User: The target is arsenate reductase from Pseudomonadota.

Target sequence: MLPTLNGIKTCDTCRKAAKALEAAGRAHRVRDLRDDALKAEEAGAWLDQIGADRLVNRRSTTWRNLGEADRAVVEAAIAGTGDRAALAALLAREPTLIKRPVFTDEDGRVVALGFDPPAKAALGI

Starting minibinder sequence: GFRMEEYKNMSDEELADKILRLYKYLREAQAKGLLPERPDLKRALDIIEDKDESQTPRELFKKLYEYGKEKGLVEEFEKGIFEQ

In silico complex, binder last:
């Protein structure tokens, strides 16, 4: 399985993850979400697989900057009552809301989130 | 001396609010098309946006202050943070 590291090139965890994969000789691709933009459909697929609570970084400055309407979209999705399409569109517009890195397989399925020990194990390192 | 140096005496919540003020200042400059001519300010915006959830407000604010000192930007950052 050839994982894609979906992240932002200057994110510390994304850089550490890429370096660790390279040092381990683990074949992988790197995708910068600002250069190769996340589409709303793709964000929706990630939401379906891992949920809003895991995917959205509510500790970010981007989160803190959100207006009430956008914040309510996220909170409703976590509560299971929200408009999934609205959240997917928000994440595509504001990718820095997303917990990073997101590792996807060749079919676009999420195989790991972040770069803690469980994520490393999922990547075979 | 610089007001940003006082971060040692501030709570994480205070620092998160100050980072948010700087962020809004930089996003406004970006929206006005000012950042292409100011790559140093674009980098500051990236520092704020690109950090993951593992970094505390104190660590991020310190990084911004050290960057500002390196680039001679602390006075401009203080304008964004402290001047309304």

All structures and binding effects here are computed predictions, not experimental measurements.

With the starting binder as the reference, what does L to F at position 20 do?

Advisor: This replacement is predicted to diminish binding. L20, in the binder's first helix, rests against target R64 and N65. With phenylalanine there, the binder cannot be placed reliably on the target, possibly because the rigid ring is too bulky for the space leucine fills. The reference stays as it is.

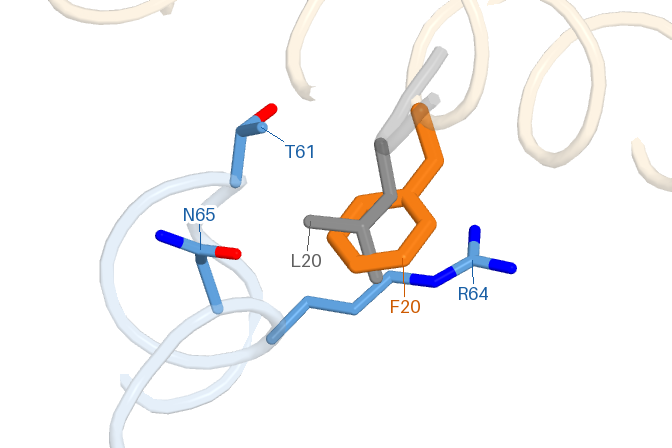
L to F at binder position 20, with the old side chain gray, the new one orange, and target T61, R64 and N65 blue. Throughout, dashed lines are the polar contacts of just the one model drawn; the description keeps to bonds found in a majority of the models.

User: What about A to D at position 16 together with E to Y at position 53?

Advisor: The pair is computed to be unfavorable. In the reference, binder A16 lies against target R64, and binder E53, in a loop, forms a salt bridge with target K99. The variant has no dependable bound structure. Crowding at 16 or the loss of charge at 53 could be responsible, and neither replacement is kept.

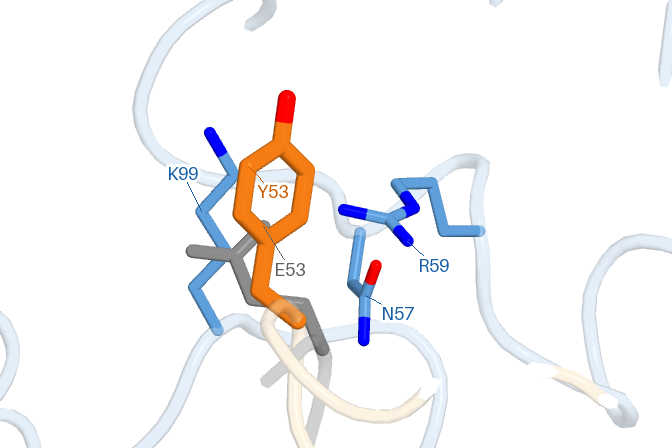
E to Y at binder position 53, with target N57, R59 and K99.

User: How does D to Y at position 46 fare?

Advisor: It is predicted to boost binding. D46, in the binder's second helix, makes a salt bridge with target R34, whereas tyrosine packs against that arginine. An aromatic face can lie along an arginine side chain, which may be worth more here than an exposed charge pair.

Elsewhere, binder A16 and D17 lose their contacts with target R64, and binder K42 no longer sits near the like charge of target R34, which may also help. This variant becomes the reference.

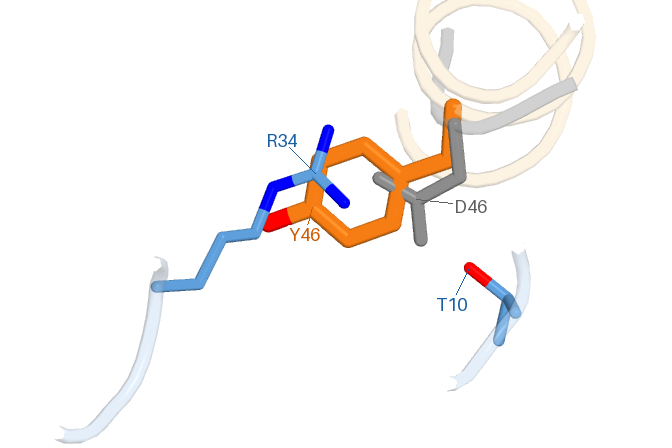
D to Y at binder position 46, with target T10 and R34.

User: And K to Q at position 51 with F to M at position 61?

Advisor: Together they are computed to be favorable. The binder's loop residue K51 only grazes target R100, while Q51 hydrogen bonds to target T61 and makes a backbone hydrogen bond to R100. Binder position 61, in the third helix, has no consistent target contact with either side chain. Binder A16 returns to target R64, and binder Y23 leaves target T62.

A neutral hydrogen-bonding residue plausibly suits this arginine-rich area better than lysine, but the effects of the two replacements cannot be separated. Both join Y46 in the new reference.

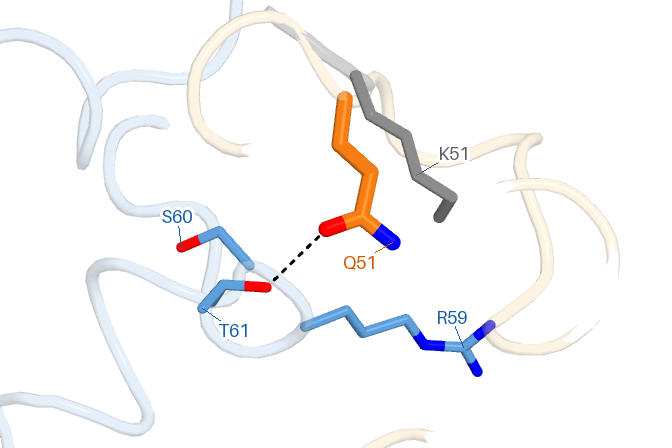
K to Q at binder position 51, with target R59, S60 and T61.

User: What happens with E to W at position 13 and R to H at position 27?

Advisor: Predicted binding is greatly diminished. On the binder's first helix, E13 forms a salt bridge with target R64, and R27 forms one with target E94. Neither tryptophan nor histidine keeps a steady hold on the target, and binder A16 slips off R64, though binder D52 gains contact with target C11. Lost charge pairing is a plausible cause, with each replacement's share unknown. The reference is unchanged.

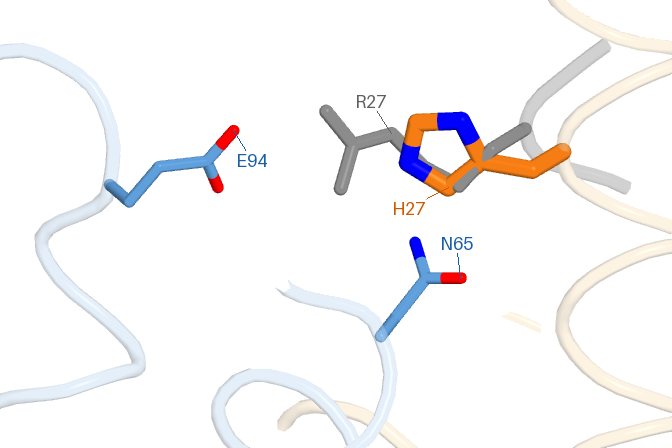
R to H at binder position 27, with target N65 and E94.

User: What does D to H at position 50 do?

Advisor: This is computed to be strongly unfavorable. Binder D50 hydrogen bonds to target T10, sits against T10 and C11, and forms a salt bridge with R34. Histidine still fits against target I8 and T10 and hydrogen bonds to T10 and R34, but the salt bridge is gone, as is the one from binder E13 to target R64. This suggests that hydrogen bonds cannot stand in for a compact negative charge here. D50 stays.

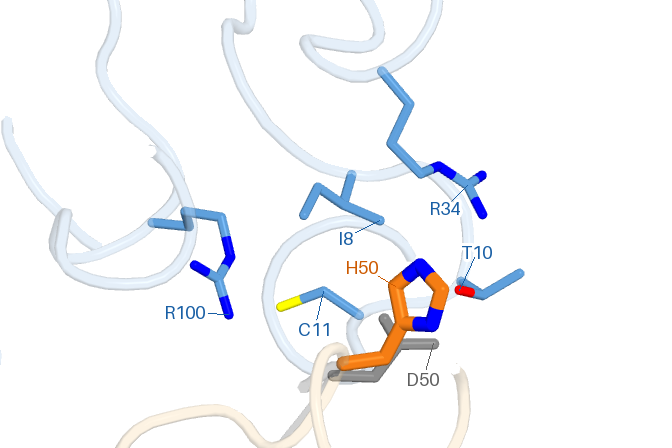
D to H at binder position 50, with target I8, T10, C11, R34 and R100.

User: How about E to D at position 49?

Advisor: The replacement is predicted to diminish binding. Binder E49 makes a salt bridge with target R34, touches T96 and forms a backbone hydrogen bond to R100. Aspartate retains only the T96 contact. Its charge is the same but its side chain is one carbon shorter, so reach appears to matter. The reference keeps E49.

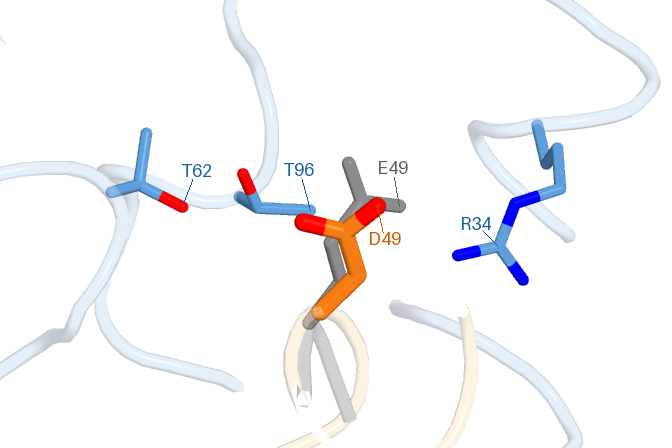
E to D at binder position 49, with target R34, T62 and T96.

User: What comes of L to S at position 20 plus D to A at position 52?

Advisor: That combination is computed to be highly unfavorable. Binder S20 hydrogen bonds to target R64 and N65 where leucine packs against them. Binder D52, although near the like charge of target D12, hydrogen bonds to target T13 and its backbone, while alanine hardly reaches T13.

Hydrogen bonds from binder K24 to target N65 and from binder E49 to target R100 also disappear, and binder E53 gains contact with target N57. The new contacts apparently do not repay the losses, though neither replacement can be blamed alone. Both are dropped.

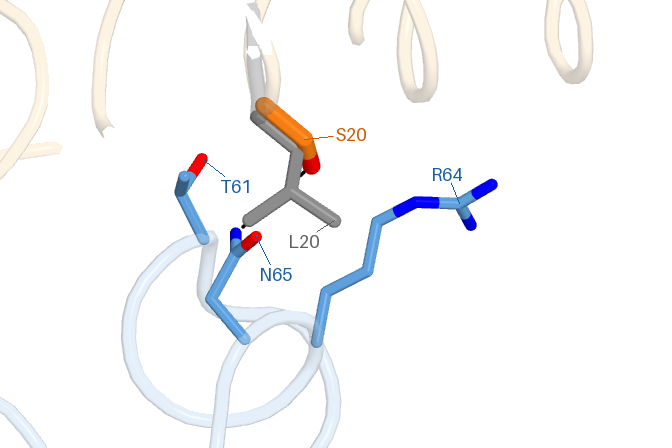
L to S at binder position 20, with target T61, R64 and N65.

User: And Y to Q at position 46 with F to E at position 82?

Advisor: These are predicted to diminish binding sharply. The variant gives up the ring that lies on target R34, and its bound arrangement is uncertain. Binder F82, in the fourth helix, has no regular contact with the target, so any effect of a charge there might act through the binder's fold. This pair cannot distinguish the two causes, and the reference stands.

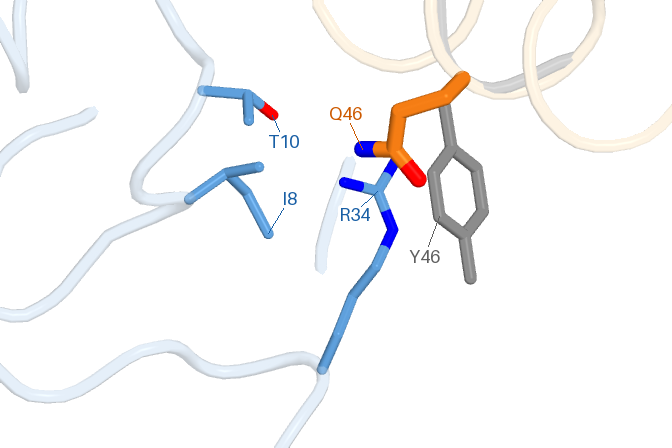
Y to Q at binder position 46, laid onto the reference pose, with target I8, T10 and R34.

User: What is the effect of E to R at position 53?

Advisor: It is computed to be unfavorable. Binder E53 lies against target K99 and pairs with its charge. Arginine still touches K99, but brings a positive charge close to both that lysine and target R59. Attraction probably turns into repulsion, and E53 is retained.

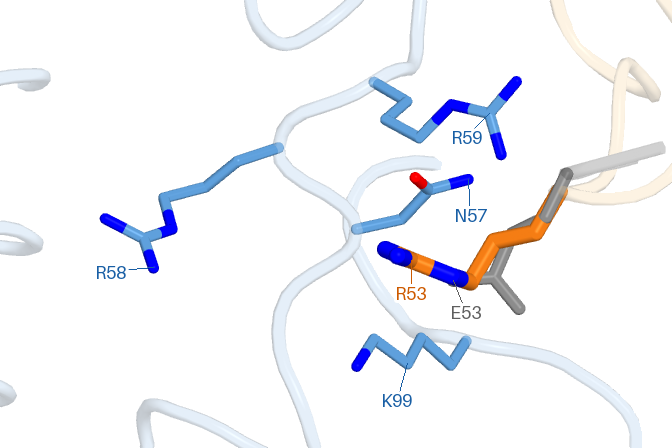
E to R at binder position 53, with target N57, R58, R59 and K99.

User: How do Y to Q at position 23 and Y to W at position 46 fare together?

Advisor: They greatly diminish predicted binding. In the reference, binder Y23 covers target T61 and N65, and binder Y46 leans on target R34. No trustworthy complex emerges for the variant, so its contacts are unknown. Glutamine may offer too little packing surface, tryptophan may be too large, or both. Neither is carried forward.

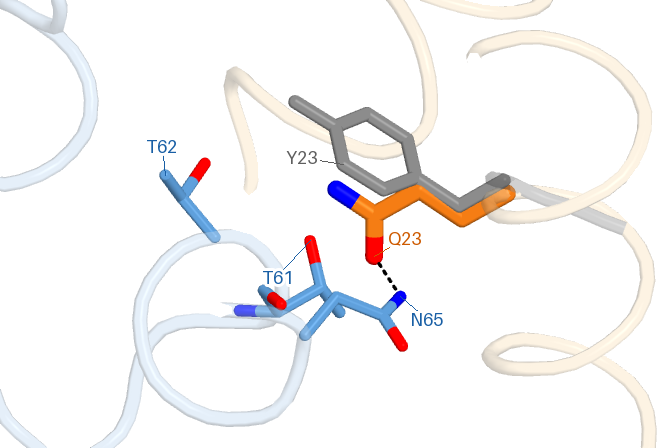
Y to Q at binder position 23, with target T61, T62 and N65.

User: What about E to D at position 49 combined with D to Y at position 50?

Advisor: The computed effect is strongly unfavorable. Both of these binder acids form salt bridges with target R34 in the reference. The variant shortens one, swaps the other for a bulky neutral ring, and has no reliable placement on the target. Since D49 alone carries a smaller predicted penalty, tyrosine at 50 probably adds to the harm. The reference keeps E49 and D50.

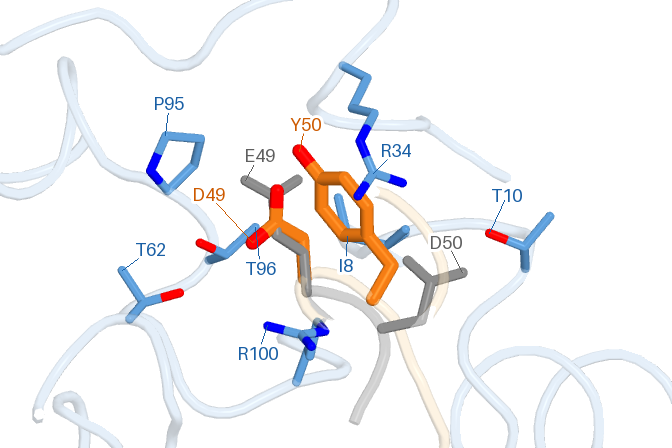
D to Y at binder position 50 and E to D at position 49, laid onto the reference pose, with target I8, T10, R34, T62, P95, T96 and R100.

User: And I to R at position 19 with Y to Q at position 46?

Advisor: Binding is predicted to diminish greatly. Binder I19 lightly brushes target T61 in the reference, so arginine there could bring positive charge toward target R64, while glutamine removes the ring from target R34. The variant's position on the target is too uncertain to confirm either explanation, and it is set aside.

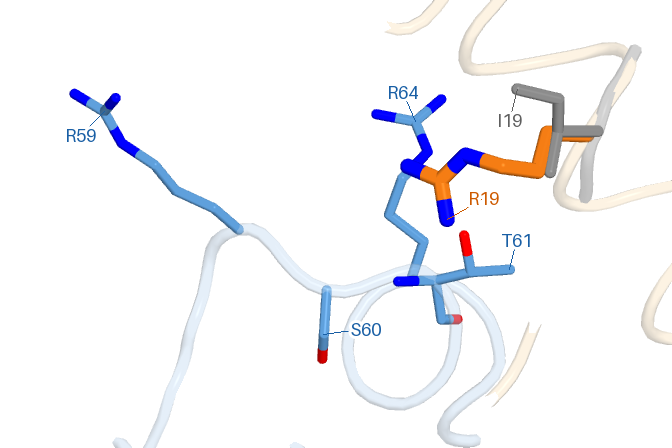
I to R at binder position 19, laid onto the reference pose, with target R59, S60, T61 and R64.

User: What does A to V at position 29 do alongside Y to Q at position 46?

Advisor: This variant is also computed to be very unfavorable. Binder A29, in the first helix, makes no lasting target contact, unlike Y46 with target R34, and the variant yields no convincing complex. Suspicion falls on Q46, which several poorly faring pairs share, though valine's own effect is unknown. The reference holds.

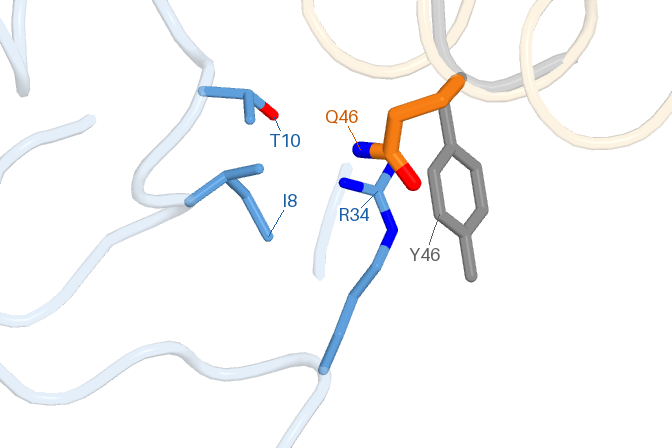
Y to Q at binder position 46, overlaid on the reference pose, with target I8, T10 and R34.

User: What about Y to Q at position 46 by itself?

Advisor: Alone, it is predicted to diminish binding severely. Tyrosine's packing against target R34 is removed, and the binder again has no well-defined bound position. This replacement could therefore account for the results of the pairs containing it, which leaves little to conclude about their partners at binder positions 82, 19 and 29. Y46 stays.

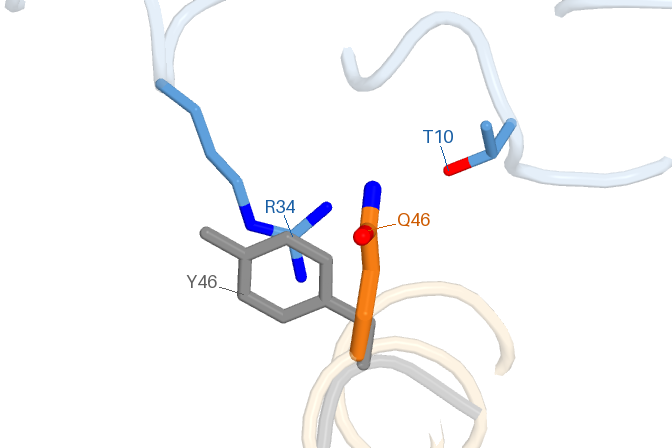
Y to Q at binder position 46, laid onto the reference pose, with target T10 and R34.

User: And Y to L at position 46?

Advisor: Leucine is computed to be strongly unfavorable as well. It gives no reliable complex in which to compare its contacts with those of tyrosine on target R34. Hydrophobic character alone seems insufficient. Tyrosine outperforms aspartate, glutamine and leucine here, consistent with a flat aromatic ring suiting arginine's flat, charged end. The reference is unchanged.

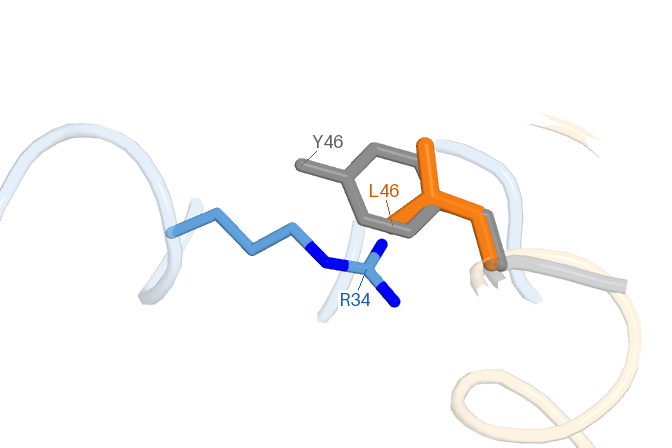
Y to L at binder position 46, laid onto the reference pose, with target R34.

User: How does L to K at position 45 fare?

Advisor: This replacement is predicted to boost binding. Neither leucine nor lysine at this spot in the binder's second helix touches the target consistently, so the contacts do not explain the gain. The variant becomes the reference, adding K45 to Y46, Q51 and M61.

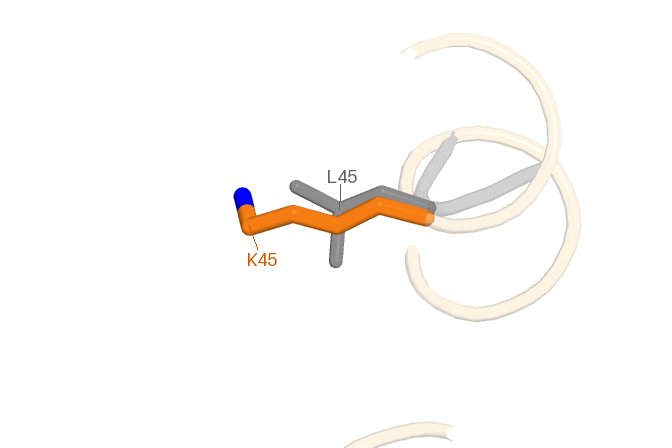
L to K at binder position 45, with no target residue close enough to be drawn.

User: What happens with R to K at position 27?

Advisor: Predicted binding is essentially unchanged. Binder R27 forms a salt bridge with target E94, whereas lysine merely skims target N65. Meanwhile, binder D50 gains a backbone hydrogen bond to target R100. The salt bridge may contribute little, or the new bond may offset its loss. The reference keeps R27.

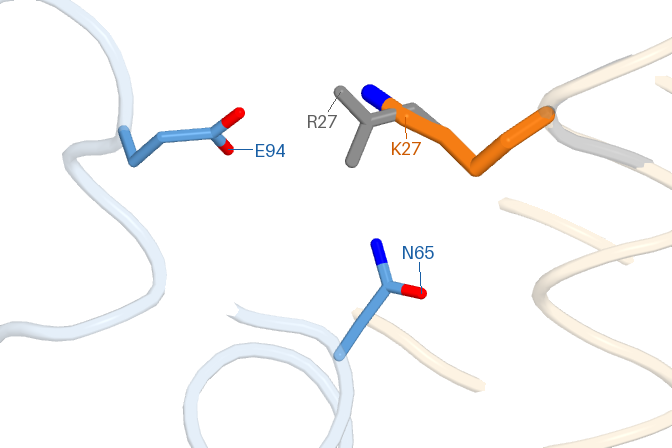
R to K at binder position 27, with target N65 and E94.

User: And R to K at position 58?

Advisor: It is computed to be about neutral. This position in the binder's third helix has no persistent target contact before or after, and the positive charge is preserved, which fits the lack of effect. R58 remains.

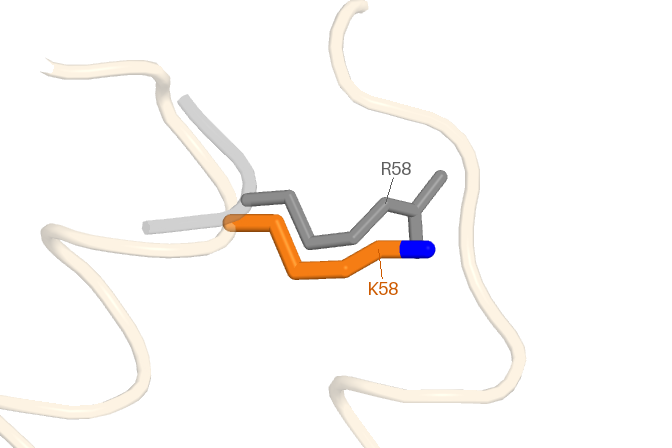
R to K at binder position 58, with no target residue near enough to be shown.

User: Which design is best overall, and what does this target want from a binder?

Advisor: The best is the current reference, which carries L to K at position 45, D to Y at position 46, K to Q at position 51 and F to M at position 61. It is predicted to bind far better than the start, and its interface is modelled with confidence.

Final sequence: GFRMEEYKNMSDEELADKILRLYKYLREAQAKGLLPERPDLKRAKYIIEDQDESQTPRELMKKLYEYGKEKGLVEEFEKGIFEQ

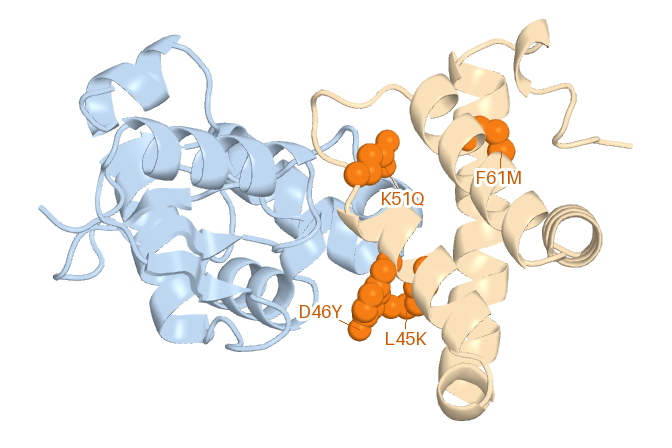
The whole final complex, with the target pale blue, the binder pale orange, and side chains that differ from the start as orange spheres.

The predictions favor a binder that surrounds target R34 with an aromatic ring and acidic side chains from its second helix. That means tyrosine at 46, glutamate at 49 for its reach, and aspartate at 50, which also hydrogen bonds to target T10. In the following loop, they favor polar side chains, with binder Q51 bonding to target T61 and R100 and binder D52 to target T13, although the evidence for each comes from paired replacements.

On the binder's first helix, the preferred design packs A16, I19, L20 and Y23 over the target patch of T61, R64 and N65, helped by I48 from the second helix. Further polar contacts link binder K24 to target N65, binder K63 to target D12, and binder R27 to target E94, though the last appears dispensable. Lysine is favored over leucine at binder position 45 without any steady target contact.

The predictions argue against glutamine or leucine at binder position 46, a shorter acid at 49, a neutral ring at 50 and phenylalanine at 20. They also disfavor arginine at 53, near target R59 and K99, and shrinking L20 and D52 together. Overall, they favor close packing and well-placed negative charge against this target's largely positive binding surface.